Interviewer: The target is a phage head-tail joining protein from Paracoccaceae: MAQTQGAPLSRGKELLIRDRLVTFERRAETGRNALNEPTFTWAEIGRSWGAVENLGAQEQVALQTEGMVAAVRVLVLDTPLARSVSLVDRIRVLGETWDLVGRGPHAVRRGIFAFTAARASPGVAP

The starting design is an 88-residue minibinder: DEEDEEELEELLEIFMKFVRNQLKLIEKLEKNGENVKQLLEQLKEELDVYFKEFLEEFEDSSEEDLKKIAQAMQKAFQLWFKAYEKIR

Co-folded model of the target and the binder:
Amino acid sequence: MAQTQGAPLSRGKELLIRDRLVTFERRAETGRNALNEPTFTWAEIGRSWGAVENLGAQEQVALQTEGMVAAVRVLVLDTPLARSVSLVDRIRVLGETWDLVGRGPHAVRRGIFAFTAARASPGVAP
Amino acid sequence: DEEDEEELEELLEIFMKFVRNQLKLIEKLEKNGENVKQLLEQLKEELDVYFKEFLEEFEDSSEEDLKKIAQAMQKAFQLWFKAYEKIR
């Protein structure tokens, strides 16, 4: 997957440009089938701008061991919407749908909330 | 210094291009029938954060550099306001 880039700042900080539209989705019950079993659809719960980055080497190895074939870090502004997104939700960004395997405040960048997003085989392209 | 001034001007150019591109994306989404009010309001929050980051990074900079930052941010907020008035 393509990566977003930051713009350098003169003092070694990097301006985090959040130029990708990130859509958060949650399962919503739509009714019941003829067997009285719940049916579901994915519904949009909100959108945010985000930056998409590569994972560190240790994280990439761990996810590959779990069978994930593509993974990225998605960085958004730390808002109530972002904080409300849980690991059972999913995101759409870069034209793909991603499962969430991690979330939390960014370790270094204040005011940034981070998701670790992954796609499992099958059907994953580069 | 001269290297820092070139970096600031390049950074502000990248930033303004980003702002214009996001507003164009919002306009496209609205034309496709999507509700963009929440996204536009969030863009305002993004601009506030970018402004704070610029001021913190360049707090010891020359008055000229601080004026360049202020002018760029004023332009970004004006563009945002124009888009917001169209959406209401």

Designer: All the structures and binding outcomes here are computed predictions, not measurements.

Interviewer: Does the first trial, E46N, impair binding to the target?

Designer: Yes, predicted binding is badly impaired. E46, in the binder's second helix, forms a salt bridge with target R18 and rests against target L77. With asparagine, which is shorter and neutral, no reliable bound arrangement emerges. Losing the charge pair is a likely cause.

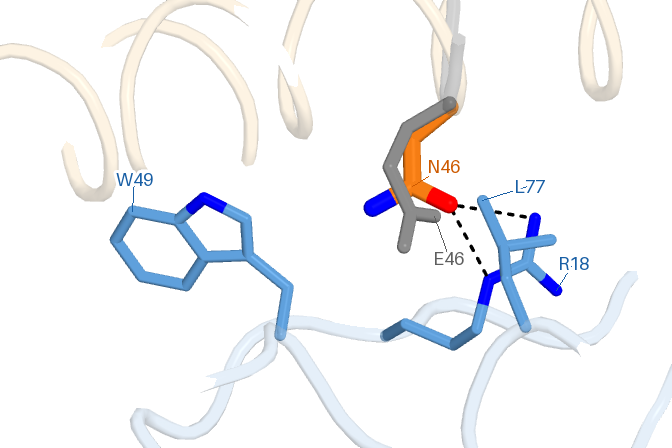
E46N near target R18, W49 and L77, with the old side chain gray, the new one orange and target residues blue. Each close-up shows one of several predicted models, with close polar atoms joined by dashes; the text follows the consensus of the predictions, so the two can differ.

Interviewer: Assuming F18Y+Y50T were built, would it beat the working design?

Designer: Probably not; it is predicted to fall far short. In the first helix, Y18 keeps phenylalanine's contacts with target I17, R18 and D19 and adds a hydrogen bond to that arginine's backbone. But binder Y50 lies against target L15, I17 and R18, hydrogen-bonding to the loop's backbone, and the small threonine loses all of this. I suspect that loss, though the swaps aren't tested separately.

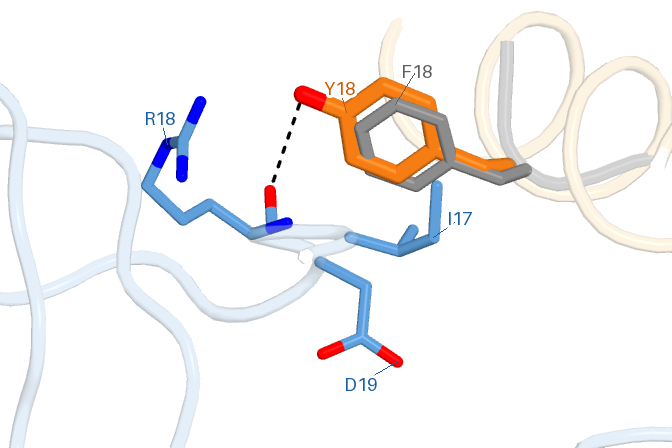
F18Y beside target I17, R18 and D19.

Interviewer: If we make Q42E, do we lose affinity?

Designer: Yes, predicted affinity falls. In the second helix, either side chain hydrogen-bonds to target S48 and lies against target W49, so the contacts don't explain the drop. Perhaps a charge is costly to shield from water there.

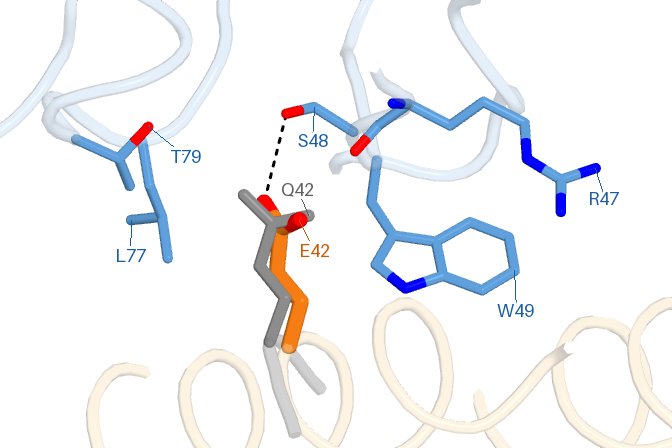
Q42E near target S48 and W49.

Interviewer: True or false: E46L makes this a weaker binder.

Designer: True, much weaker in the prediction, with no dependable docked structure. Leucine could in principle suit target L77, but it cannot pair with target R18. A polar and a hydrophobic replacement both fare badly, which points to the negative charge.

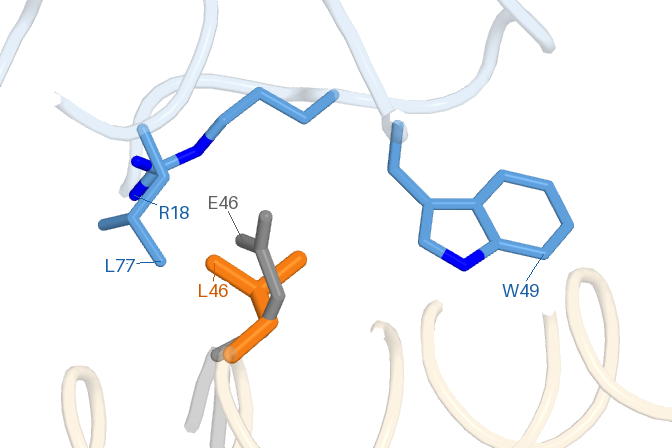
E46L near target R18, W49 and L77.

Interviewer: Tell me whether D4T+E46L affects binding.

Designer: It seems to: predicted binding weakens sharply, and the binder's placement is again uncertain. D4, early in the first helix, only grazes target S10. E46L alone is enough for such a drop, so we learn little about threonine except that it offers no rescue.

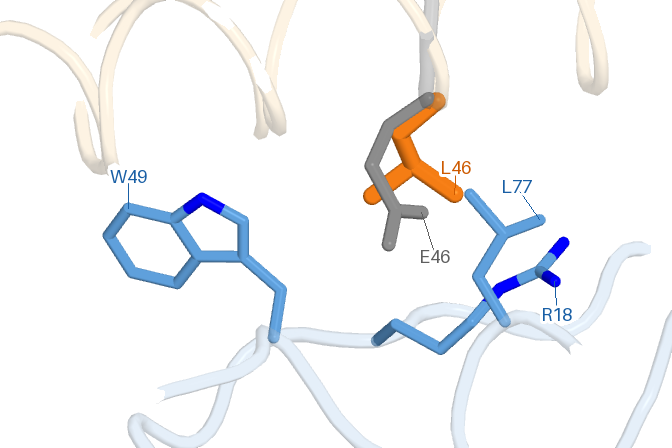
E46L, from D4T+E46L, near target R18, W49 and L77.

Interviewer: Does Q22K+L39W impair binding?

Designer: Yes, severely, according to the prediction, which finds no convincing complex. Binder Q22 and L39 meet target W49 from different helices, and L39 also nestles against target L21 and R47. Tryptophan may be too bulky for that space, but the lysine could share the blame.

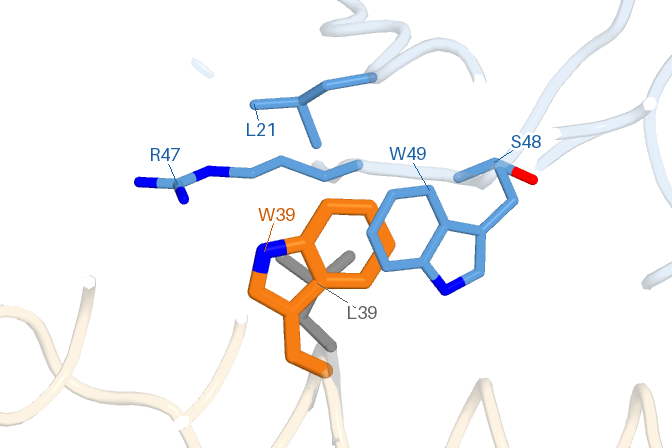
L39W among target L21, R47, S48 and W49.

Interviewer: Would Q22M+E45K, if built, beat the working design?

Designer: Probably not; they're predicted to be even. Methionine keeps the contact with target W49 and also reaches target D19. In the second helix, E45 leans on target L77, which lysine only brushes. Either both swaps matter little or they cancel. The starting sequence remains the working design.

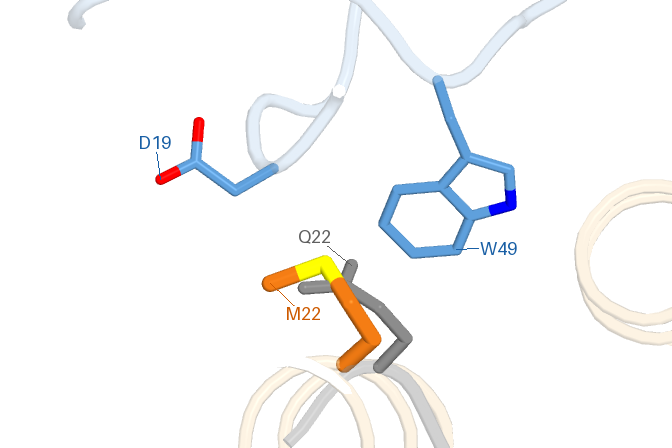
Q22M beside target D19 and W49.

Interviewer: If we make F18V, do we lose affinity?

Designer: No, we gain a great deal of predicted affinity. Valine still touches target I17 and D19 but no longer target R18, whose backbone now hydrogen-bonds to binder Q22. Binder L11 loses its contact with target L9. My inference is that the smaller hydrophobic side chain lets the first helix settle better against this loop. F18V joins the working design.

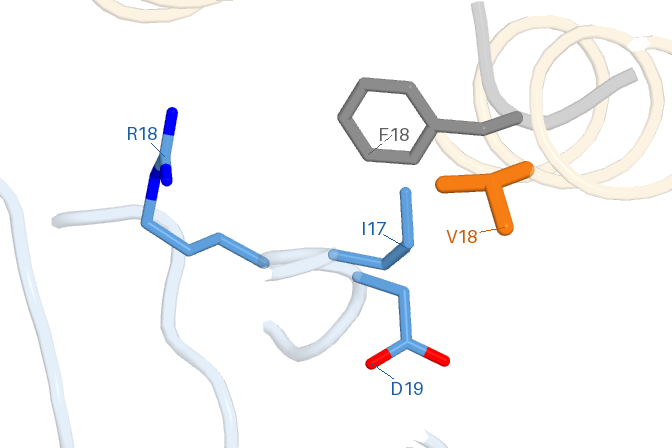
F18V beside target I17, R18 and D19.

Interviewer: True or false: adding N21R makes it a weaker binder.

Designer: False; predicted binding barely shifts. N21, in the first helix, has no lasting contact with the target. Arginine just reaches target D19 without forming a salt bridge, so a nearby opposite charge apparently isn't enough. The swap isn't kept.

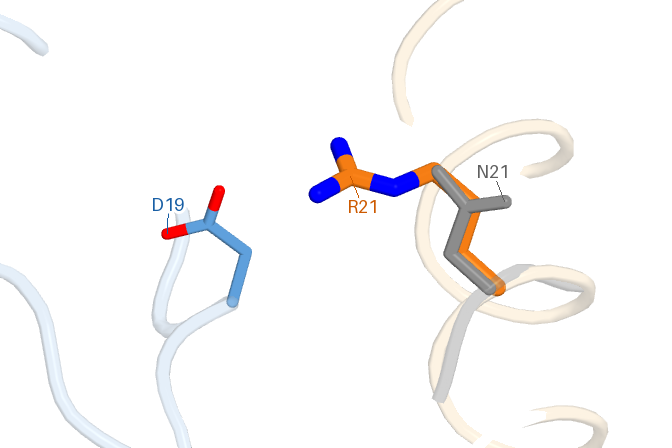
N21R near target D19.

Interviewer: Tell me whether E46N+E57D affects binding.

Designer: It seems to: predicted binding weakens, and the binder shifts position. N46 hydrogen-bonds to target R18, but the salt bridge and the contact with target W49 are gone. Farther along the second helix, E57 has a backbone hydrogen bond with target R11 and touches target K13, whereas the shorter aspartate only skims target L9. Either swap could contribute, though the drop fits the earlier results at position 46.

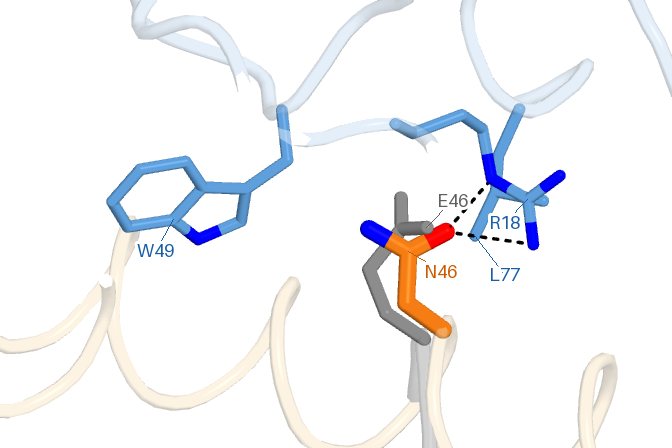
E46N, from E46N+E57D, near target R18, W49 and L77.

Interviewer: Does E57A impair binding?

Designer: No; predicted binding is left about intact. Alanine gives up target K13 and scarcely meets target R11, but binder F58 now lies against that arginine and binder S61 hydrogen-bonds to it. The glutamate looks dispensable, perhaps because neighbours compensate. The working design is unchanged.

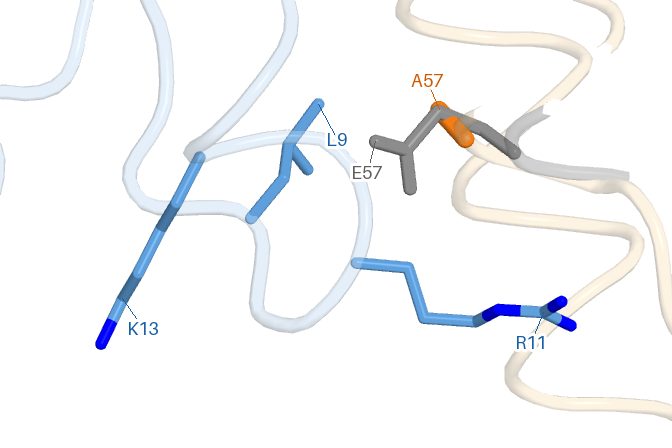
E57A near target L9, R11 and K13.

Interviewer: Assuming Y50S+F58K were built, would it beat the working design?

Designer: Probably not; it is expected to fall short. Serine loses Y50's contacts with target I17 and R18, including the hydrogen bond to the backbone. Lysine loses F58's hydrophobic contact with target L9. Two aromatic rings leave the second helix together, so I can't divide the cost.

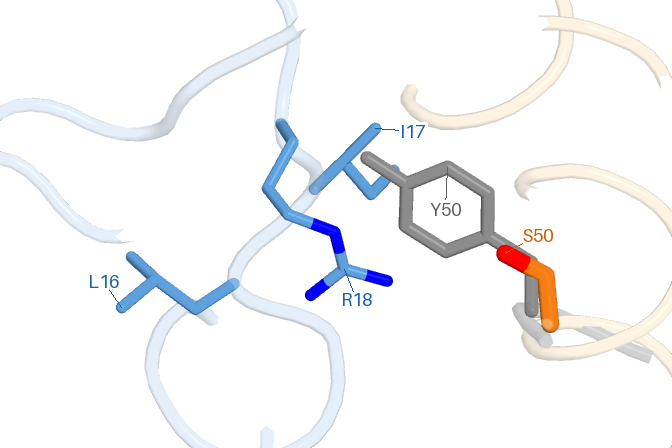
Y50S beside target L16, I17 and R18.

Interviewer: If we make L43M+E53R, do we lose affinity?

Designer: Yes, predicted affinity falls steeply. In the second helix, methionine barely reaches target W49, where leucine sits against it. R53 keeps the contact with target L15 and hydrogen-bonds to the backbone of target R110, but brings two positive charges close together. Binder E56 gains a salt bridge with that arginine, while binder L39 loses its backbone hydrogen bond with target W49 and binder E46 fits less closely against target R18. Repulsion and looser packing may both contribute.

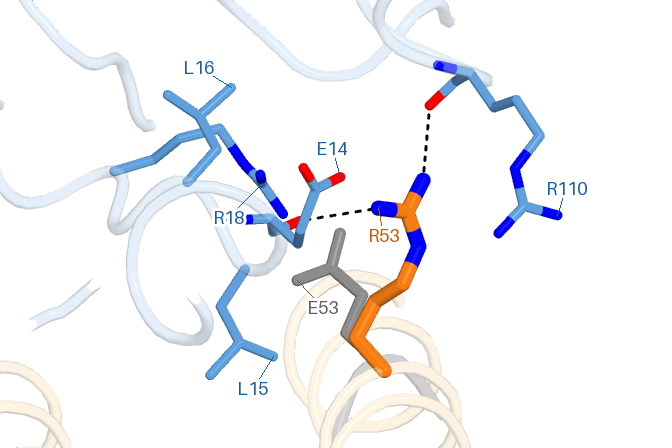
E53R near target L15, R18 and R110.

Interviewer: True or false: E34F+Q42L makes it a weaker binder.

Designer: True, far weaker by prediction. E34, in the loop between the binder's first two helices, forms a salt bridge with target R47, and phenylalanine finds no stable contact in its place. L42 actually sits closer against target S48 and W49 than glutamine does in the working design. The lost salt bridge is the likelier cause, but neither swap is isolated.

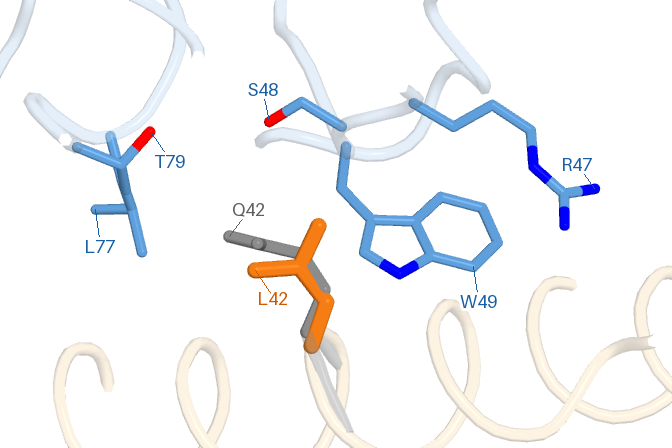
Q42L near target R47, S48 and W49.

Interviewer: Tell me whether V18N+Q22W affects binding.

Designer: It seems to: predicted binding weakens greatly. The polar asparagine keeps target I17 but loses target D19. Tryptophan spreads over target R18, D19 and W49, yet drops Q22's hydrogen bond to the arginine's backbone. Together they may undo the fit that arrives with F18V, despite tryptophan's broader contact.

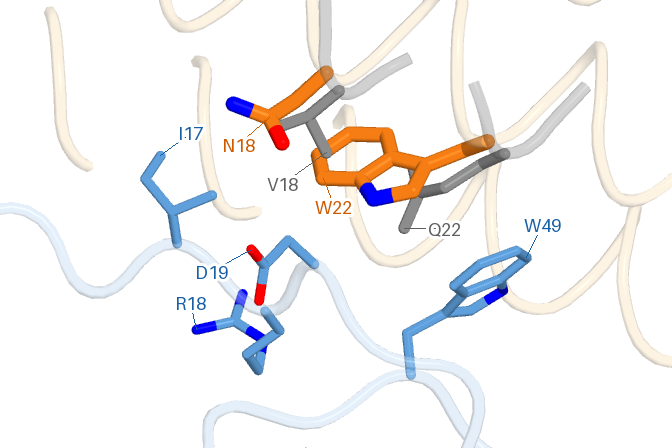
V18N+Q22W beside target I17, R18, D19 and W49.

Interviewer: Does Q42M+E57L impair binding?

Designer: No, it improves predicted binding. Glutamine only brushes target S48 and W49, while methionine reaches target T79. L57 trades glutamate's contacts with target R11 and K13 for a seat against target E14 and L15. In the first helix, binder E7 now meets target R11 and hydrogen-bonds to its backbone, and binder L11 touches target G12. Better nonpolar packing is a plausible reason, though neither swap can take the credit alone. Both join the working design.

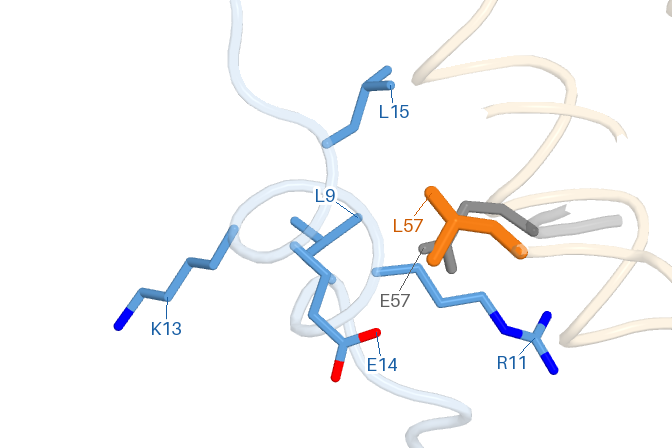
E57L near target R11, K13, E14 and L15.

Interviewer: Would D4S+E56L, if built, beat that working design?

Designer: Probably not; they'd be about even in predicted binding. Binder D4 now forms a salt bridge with target R11, and binder E56 another with target R110. Serine hardly touches its partner and leucine makes no consistent contact. These bridges may contribute little because water competes for exposed charges. Neither swap is kept.

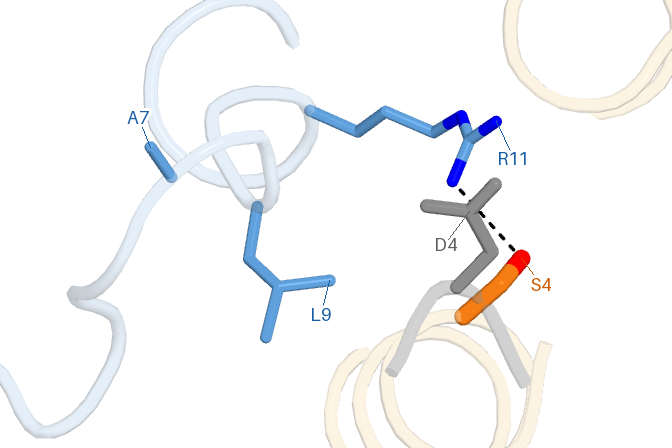
D4S near target A7, L9 and R11.

Interviewer: Which design comes out best overall?

Designer: The one carrying F18V+Q42M+E57L. It is predicted to bind far better than the start, with a confidently modelled interface. Its sequence is: DEEDEEELEELLEIFMKVVRNQLKLIEKLEKNGENVKQLLEMLKEELDVYFKEFLELFEDSSEEDLKKIAQAMQKAFQLWFKAYEKIR

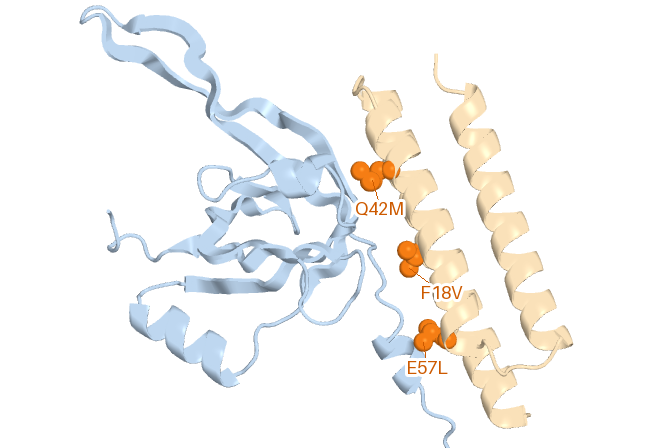
The final complex, with the target pale blue, the binder pale orange and the side chains that differ from the start as orange spheres.

Interviewer: So what does this target want from a binder?

Designer: The predictions favor two helices covering the target's loop from L15 to D19 and its strand around W49. The clearest requirements are glutamate at binder position 46, paired with target R18, and a compact hydrophobic side chain, valine, at binder position 18. On the binder, Q22 and Y50 hydrogen-bond to that loop's backbone, L25, I26, L39 and L43 surround target W49, and E34 pairs with target R47. The pair M42 and L57 is also favored, reaching target T79 and L15.

The predictions argue against neutral residues at binder position 46 and glutamate at 42. With less certainty, since these come from paired swaps, they disfavor small residues at 50, tryptophan at 22 or 39, arginine at 53 and removing the acid at 34. Binder positions 4, 21, 45 and 56 appear more tolerant, so not every modelled salt bridge needs preserving.